Mutating a nanobody against a DUF2116 family zinc-ribbon protein

A glutamate on one of the target's strands stood out at this site, because a tyrosine and arginines from the starting nanobody converged on it. The target was a DUF2116 family Zn-ribbon domain-containing protein from Bacteroidota, possibly just one domain of it. All the structures and binding outcomes here were predicted by computer, and none was measured.

Target sequence: MEKVCKECGDKFAGRSDAKFCSDQCRSSFNNKENGYQSSYVRKINAVLRRNRKILSDLNTAEGTEVTASELGRKGFDFEFFTTTYTTPKGEMYQYCYDQGYIEKEPDVFVLVSMEDYD

Starting nanobody: QVQLVESGGGLVQPGGSLRLSCAASGFISSIYAMGWYRQAPGKQRELVARFYSNGFTYYADSVKGRFTISGDNAKNTVYLQMNSLKPEDTAVYYCNAREIIRGIISTVEDYWGQGTQVTVSS

Co-folded model of the target and the binder:
Amino acid sequence: MEKVCKECGDKFAGRSDAKFCSDQCRSSFNNKENGYQSSYVRKINAVLRRNRKILSDLNTAEGTEVTASELGRKGFDFEFFTTTYTTPKGEMYQYCYDQGYIEKEPDVFVLVSMEDYD
Amino acid sequence: QVQLVESGGGLVQPGGSLRLSCAASGFISSIYAMGWYRQAPGKQRELVARFYSNGFTYYADSVKGRFTISGDNAKNTVYLQMNSLKPEDTAVYYCNAREIIRGIISTVEDYWGQGTQVTVSS
């Protein structure tokens, strides 16, 4: 059965389920797909890692408190975090990996960090 | 458990002064800050001043220059010197102690005293 390779477009004889004329074309096609997905994942990871670094750099002493302006001037993106935790009392924490924060009063963010995340 | 005992409230004329104190006892080794909040009738509780174990202080704009917070880390006690008192300062004043509870997920815990009334009226 004559088929068309998904990567190079050459005609080839193959089984009905064959998509590529060679292993080389299969690898090239898969690398392009993975490269696109990896680029998007890397972009999101970069934002998360930047957020984590900002929190870690600011958290120089136990009980460090910052404002939204201070975070914003460092380039912090409030839309990106890795997890949230809500206490039984309803207080919500956001964490970028092992570095977190909570707004305890209007525009007062207390910085926290997790144990044993390395 | 942390217990907080406030004292020093009372009735005072406008322009007068009061000194509040609050002593913490119990499991207090990880308290990093103590301070004062106040709540007037019909209003939300607000932070007035906070003293941090490293000596740093915070004051609400409404009390800057009139109130002074100080602490004695060895005694786990915080003091609020309130000068030039105004009728607007009338409220129940609550002592607060704050700690970070470390764990898989670390959290910020607040402990509260029962409150002491401050009334400023002519």
């Amino acid at each position: 059965m004559e088929k068309v390779c998904k990567e190079c477009g050459d005609k080839f004889a193959g089984r009905s389920d064959a998509k590529f004329c060679s292993d080389q074309c299969r690898s090239s096609f898969n690398n392009k797909e993975n490269g696109y997905q990896s680029s998007y994942v890397r972009k999101i990871n970069a934002v998360l890692r930047r957020n984590r670094k900002i929190l870690s750099d600011l958290n120089t002493a136990e009980g460090t408190e910052v404002t939204a302006s201070e975070l914003g001037r460092k380039g912090f993106d409030f839309e990106f975090f890795t997890t949230t935790y809500t206490t039984p009392k309803g207080e919500m924490y956001q964490y970028c990996y092992d570095q977190g924060y909570i707004e305890k009063e209007p525009d007062v963010f207390v910085l926290v960090s997790m144990e044993d995340y390395d | 458990q942390v217990q907080l005992v406030e004292s020093g409230g009372g009735l005072v004329q406008p322009g007068g002064s009061l000194r509040l104190s609050c002593a913490a006892s119990g499991f207090i080794s990880s308290i990093y800050a103590m301070g004062w909040y106040r709540q007037a009738p019909g209003k939300q509780r607000e932070l007035v001043a906070r003293f941090y174990s490293n000596g740093f202080t915070y004051y609400a704009d409404s009390v800057k220059g009139r109130f002074t917070i100080s602490g004695d880390n060895a005694k786990n006690t915080v003091y609020l010197q309130m000068n030039s008192l105004k009728p607007e300062d009338t409220a129940v004043y609550y002592c607060n102690a704050r700690e970070i509870i470390r764990g898989i997920i670390s959290t910020v815990e607040d402990y509260w005293g029962q409150g002491t009334q401050v009334t400023v009226s002519s």

Numbering runs sequentially along each chain, without an antibody scheme. That glutamate was the target's Glu65, met by the nanobody's Arg50 and Tyr52 in CDR2 and Arg98 in CDR3. The rest of CDR3 reached the target's Glu62, Glu115 and a group of tyrosines. Each step changed the nanobody and was compared with the working design, meaning the best one up to that point.

The first step put arginine in place of Ile104 in CDR3, and the calculation favored it. Isoleucine had only grazed the target's Met114, Glu115 and Tyr117. Arginine lay against Tyr117, and its backbone hydrogen-bonded to that of Glu115. A long, positive side chain plausibly suited this aromatic and acidic loop. The mutation entered the working design.

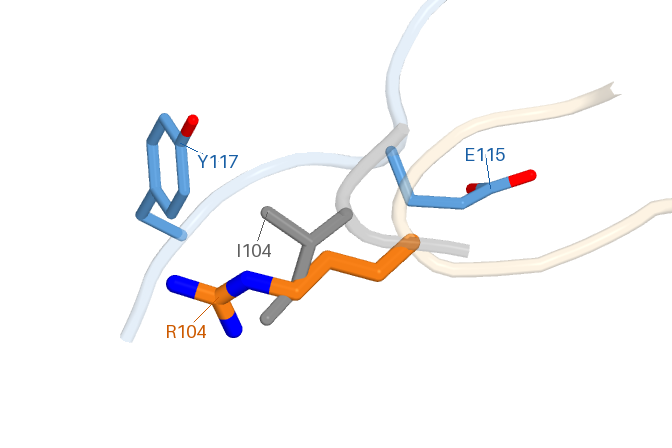
Arginine in place of Ile104, with the old side chain gray, the new one orange and the target's Glu115 and Tyr117 blue. Each close-up shows one of several predicted models, with close polar atoms joined by dashes; some don't hold up in repeat predictions, and the text doesn't count them.

Histidine in place of Arg50 in CDR2 was strongly disfavored. Arginine had formed a salt bridge with the target's Glu105, whereas the mutant could not be placed reliably on the target. Histidine is shorter and mostly uncharged, so it probably served the nearby glutamates poorly.

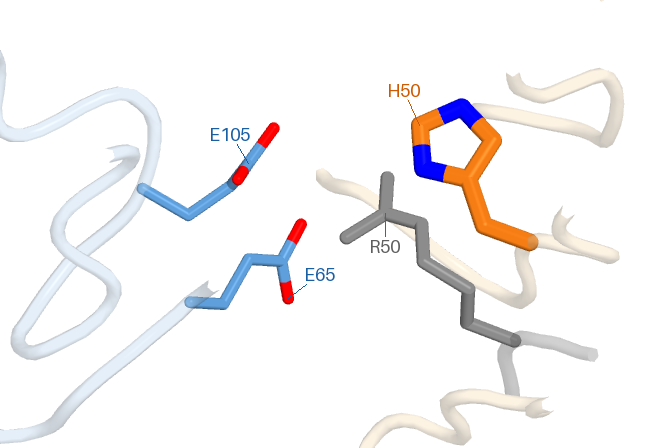
Histidine in place of Arg50, near the target's Glu65 and Glu105.

The next step combined asparagine in place of Tyr52, serine in place of Arg98 and lysine in place of Arg102, a set the calculation disfavored. Asparagine lost the tyrosine's hydrogen bond to the target's Glu65, and serine gave up salt bridges to Glu65 and Glu105. Lysine gained one with the target's Glu62. The losses seemed to outweigh that gain, though no single mutation could be blamed.

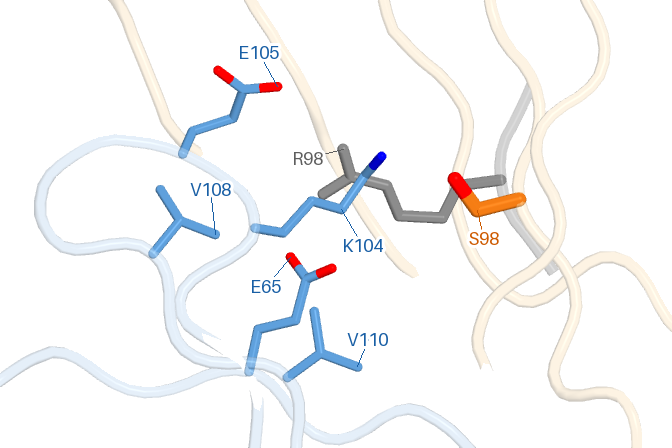
Serine in place of Arg98, with the target's Glu65, Lys104 and Glu105.

With valine in place of Tyr32 in CDR1, the design was heavily disfavored. Tyrosine had rested on the target's Gly63 and Glu65 and hydrogen-bonded to the latter. Valine touched Glu62 and Gly63 instead, and the CDR3 backbone bond to the target's Glu115 disappeared too.

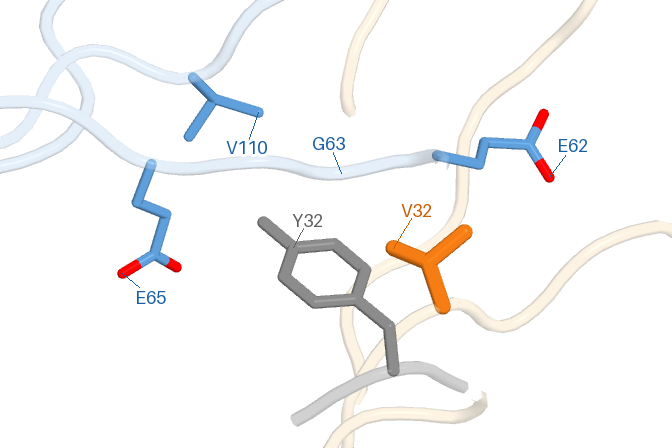
Valine in place of Tyr32, beside the target's Glu62, Gly63 and Glu65.

Leucine in place of Tyr32 was also strongly disfavored. Although larger than valine, it likewise settled on the target's Glu62 and Gly63 and lost Glu65. Both results suggested that hydrophobic bulk could not replace a ring carrying a hydroxyl out to the carboxylate.

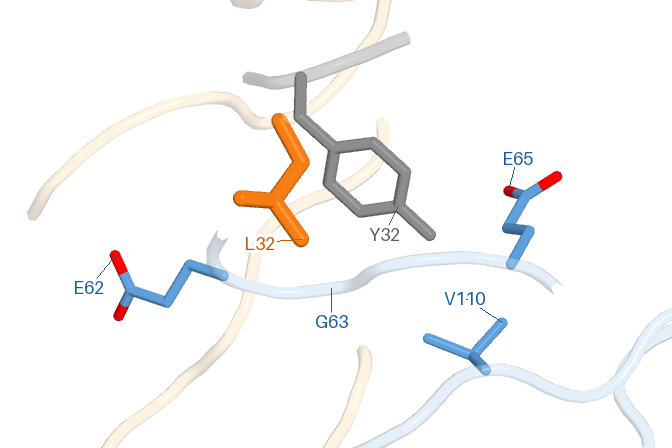
Leucine in place of Tyr32, beside the target's Glu62, Gly63 and Glu65.

Arginine in place of Tyr32, asparagine in place of Ile100 and leucine in place of Arg104 were together disfavored by a wide margin. The old residues had touched the target's Glu62, Gly63, Glu65, Glu115 and Tyr117, but the mutant gave no trustworthy complex to inspect. Losing Tyr32 was a plausible cause, though the other mutations may have contributed.

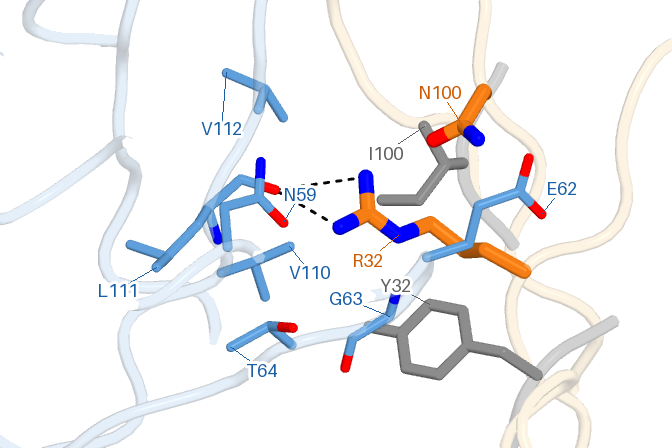
Arginine in place of Tyr32 and asparagine in place of Ile100, near the target's Glu62, Gly63 and Thr64.

Glutamine in place of Tyr52 in CDR2 was favored by the calculation. Tyrosine had hydrogen-bonded to the side chain of the target's Glu65, while glutamine bonded to its backbone and still lay against it. The nanobody's Tyr32 also picked up the target's Glu62 and Thr64, although Arg50 lost its bridge to the target's Glu105. A slim, flexible amide may have fitted the strand better than a ring. This became the working design.

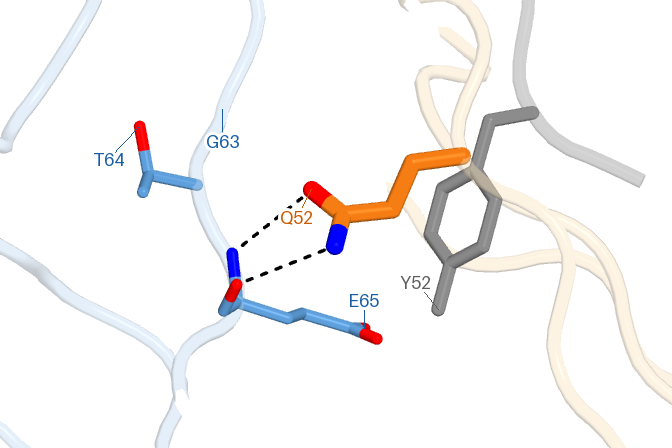
Glutamine in place of Tyr52, along the target's Gly63, Thr64 and Glu65.

Leucine in place of Ile100 in CDR3 left the calculation essentially unmoved. Both isomers only brushed the target around Glu62, Gly63 and Val112, so the position of the branch probably mattered little. The working design kept isoleucine.

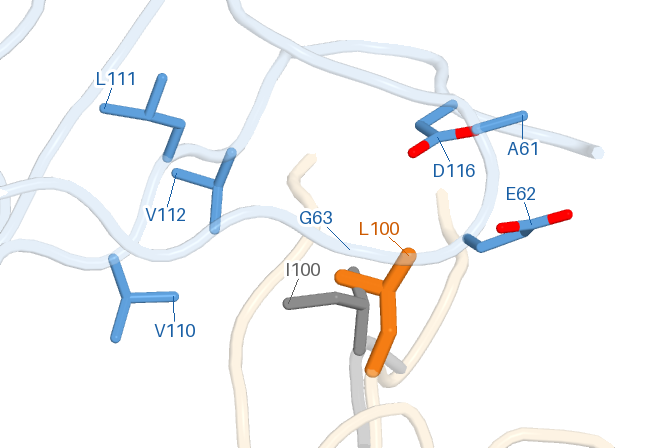
Leucine in place of Ile100, near the target's Glu62, Gly63 and Val112.

Asparagine in place of Gln52 came out disfavored. Glutamine's hydrogen bond to the backbone of the target's Glu65 vanished, and asparagine kept no consistent contact. Since the two share an amide and differ by one methylene, insufficient reach was the likely explanation.

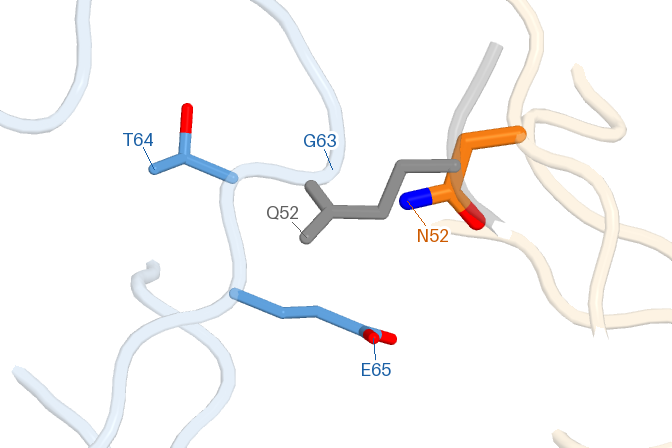
Asparagine in place of Gln52, with the target's Gly63, Thr64 and Glu65.

Another step brought lysine in place of Gln52, phenylalanine in place of Tyr58 and lysine in place of Ser106, and the calculation strongly disfavored it. Lys52 bonded to the backbone of the target's Gly63 instead of Glu65. Phe58 lost the tyrosine's contact with the target's Thr67 and Val108. Lys106 kept the main-chain bonds but lacked serine's side-chain bond to the target's Ser113. Any of these losses could have mattered.

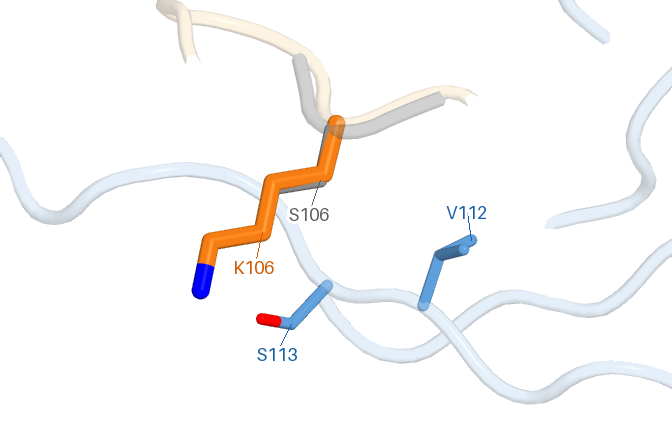
Lysine in place of Ser106, next to the target's Val112 and Ser113.

Isoleucine in place of Gly103 in CDR3 was sharply disfavored. Both residues merely skimmed the target near Glu115, so the contacts did not explain the drop. Glycine allows backbone angles that other residues resist, and the loop may have needed that freedom.

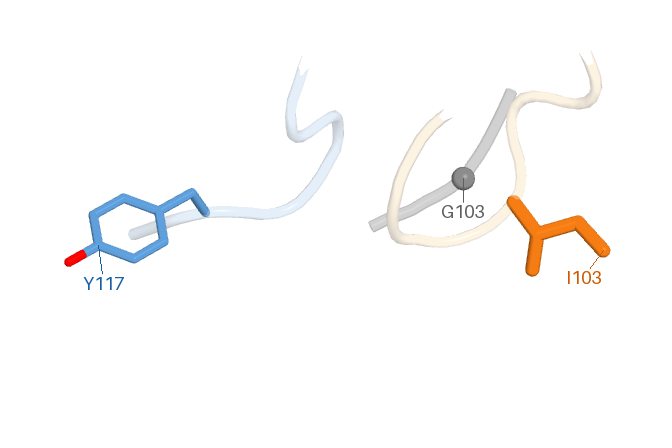
Isoleucine in place of Gly103, near the target's Tyr117.

The calculation had no real preference when leucine went in place of Thr107 in CDR3. Threonine had leaned on the target's Tyr93, and leucine reached Tyr85 as well, but the nanobody's Ser106 lost its backbone bond to the target's Tyr95. The gain and loss may have canceled, and threonine stayed.

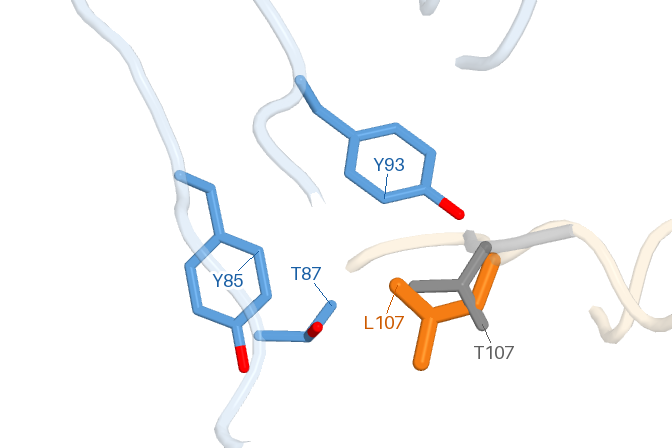
Leucine in place of Thr107, among the target's Tyr85, Thr87 and Tyr93.

Asparagine in place of Ala33, lysine in place of Arg50 and alanine in place of Thr107 made a heavily disfavored combination. Asn33 lost alanine's faint contact with the target's Glu65. Lys50 kept the salt bridge to that glutamate but no longer lay against it, and Ala107 hardly reached the target's Tyr93. The nanobody's Tyr32 also lost much of its packing. Keeping the charge at position 50 was not enough to sustain this set.

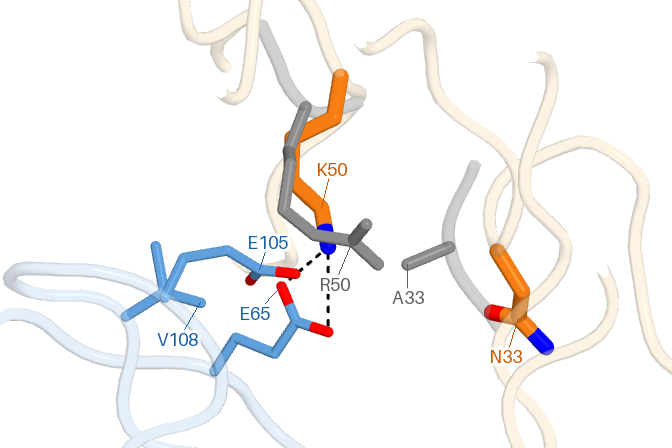
Lysine in place of Arg50 and asparagine in place of Ala33, with the target's Glu65 and Glu105.

Tyrosine in place of Gly103, isoleucine in place of Arg104 and valine in place of Ile105, all in CDR3, were jointly disfavored. Tyr103 made little contact, and Val105 sat on the target's Tyr85 and Tyr95 as isoleucine had. Ile104 kept the contact with the target's Tyr117 and the backbone bond to Glu115, but lost a backbone bond to Tyr117. The Glu115 bond therefore did not require arginine. Removing glycine or the positive charge could each have contributed to the decline.

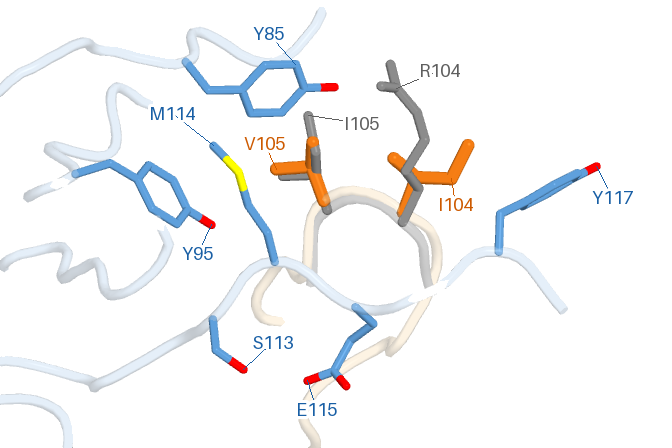
Valine in place of Ile105 and isoleucine in place of Arg104, with the target's Tyr85, Tyr95, Glu115 and Tyr117.

Leucine in place of Ile100, lysine in place of Arg102 and tyrosine in place of Ile105, again all in CDR3, were favored as a group. Leu100 now rested on the target's Glu62. Lys102 traded arginine's bond to the backbone of the target's Ala61 for a salt bridge with Glu62 and packing against Glu115. Tyr105 kept the target's Tyr85 and Tyr95 and added Met114. Leucine alone had been neutral, which pointed toward the new charge pair or the aromatic ring without separating them. All three joined the working design.

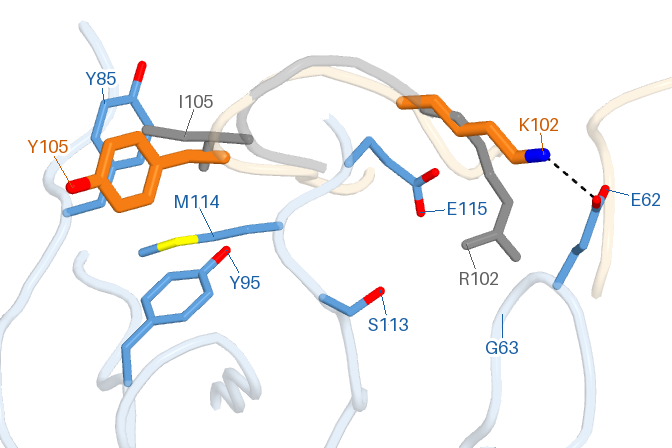
Lysine in place of Arg102 and tyrosine in place of Ile105, with the target's Glu62, Tyr85, Tyr95, Met114 and Glu115.

Arginine in place of Asp110 in CDR3 was strongly disfavored by the calculation. Aspartate had formed a salt bridge with the target's Lys104, despite sitting near Glu105, and no dependable arrangement emerged for the mutant. Reversing the charge probably turned attraction to that lysine into repulsion.

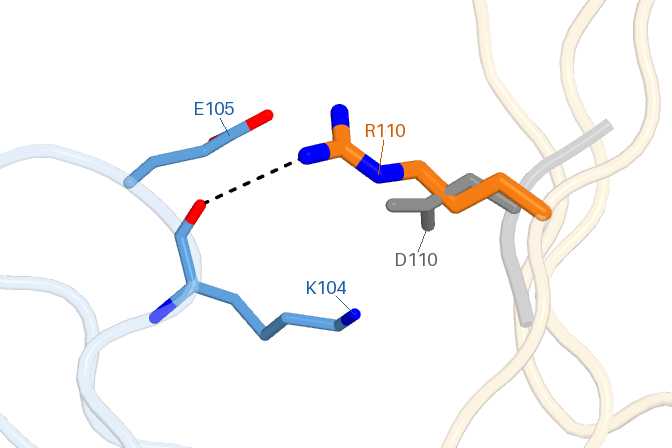
Arginine in place of Asp110, by the target's Lys104 and Glu105.

Tyrosine in place of Arg50 was disfavored by a large margin. The ring still lay on the target's Glu65 but could not form the salt bridge, and the nanobody's framework residues Tyr37 and Leu47 lost contacts with the target's Glu105. As with histidine, a largely neutral ring seemed a poor substitute in this acidic spot.

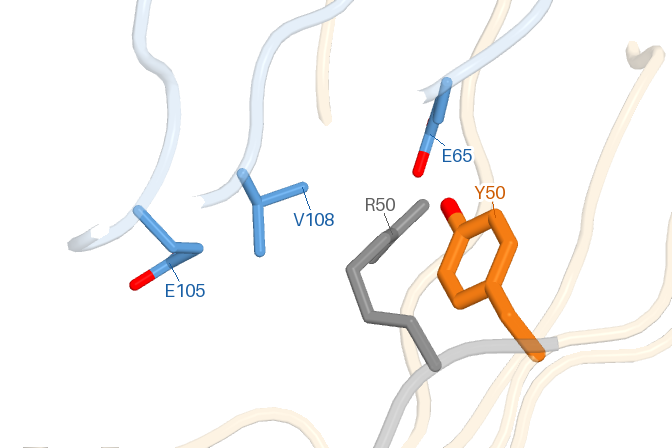
Tyrosine in place of Arg50, near the target's Glu65 and Glu105.

Tyrosine in place of Leu100 was neither favored nor disfavored. It extended leucine's contact with the target's Glu62 to Gly63 and Val112 and hydrogen-bonded to the backbone of Ser113. Meanwhile the nanobody's Ser106 and Thr107 lost some packing, which perhaps offset the gain. Leucine was retained.

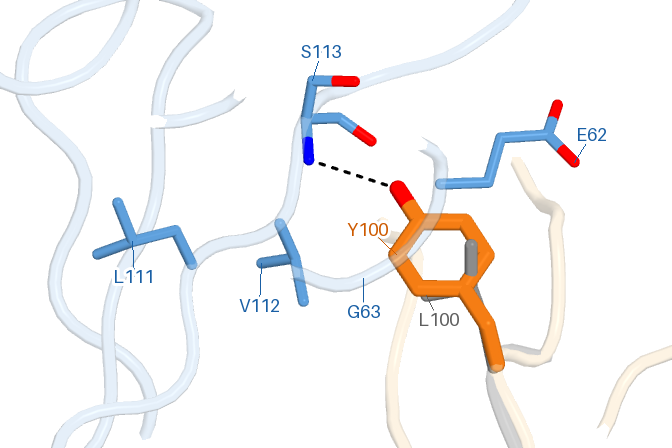
Tyrosine in place of Leu100, with the target's Glu62, Gly63, Val112 and Ser113.

The best design overall carried Gln52, Leu100, Lys102, Arg104 and Tyr105. The calculation favored it greatly over the starting nanobody and modeled its interface with confidence.

Final nanobody: QVQLVESGGGLVQPGGSLRLSCAASGFISSIYAMGWYRQAPGKQRELVARFQSNGFTYYADSVKGRFTISGDNAKNTVYLQMNSLKPEDTAVYYCNARELIKGRYSTVEDYWGQGTQVTVSS

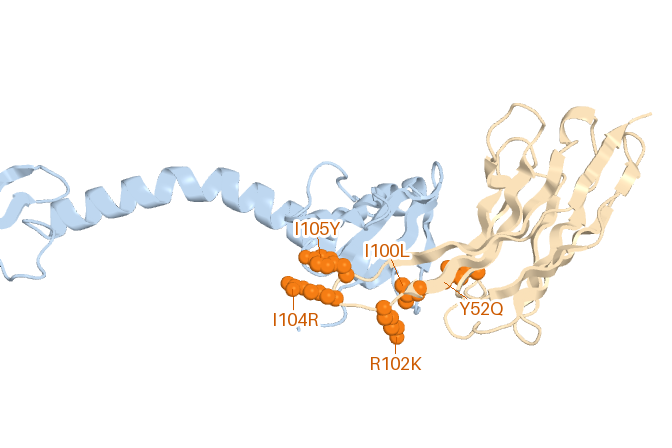
The final complex, with the target pale blue, the nanobody pale orange and the side chains that differ from the start as orange spheres.

Taken together, the predictions favored a binder that surrounded the target's Glu65. On the nanobody, that meant tyrosine at 32 for a hydrogen bond, arginine at 50 for a salt bridge, and glutamine at 52 to reach the strand's backbone. Arg98 bridged the target's Glu65 and Glu105, though it was never changed alone.

Further along CDR3, the predictions favored glycine at 103, arginine at 104 beside the target's Tyr117, and aspartate at 110 opposite the target's Lys104. Lysine at 102, facing the target's Glu62, and tyrosine at 105, against its Tyr85 and Tyr95, were supported only as part of a combination. Position 100 tolerated isoleucine, leucine or tyrosine, and 107 took threonine or leucine. The nanobody changes to avoid, by these predictions, were aliphatic residues at 32, rings at 50, a shorter amide at 52, bulk at 103 and a positive charge at 110.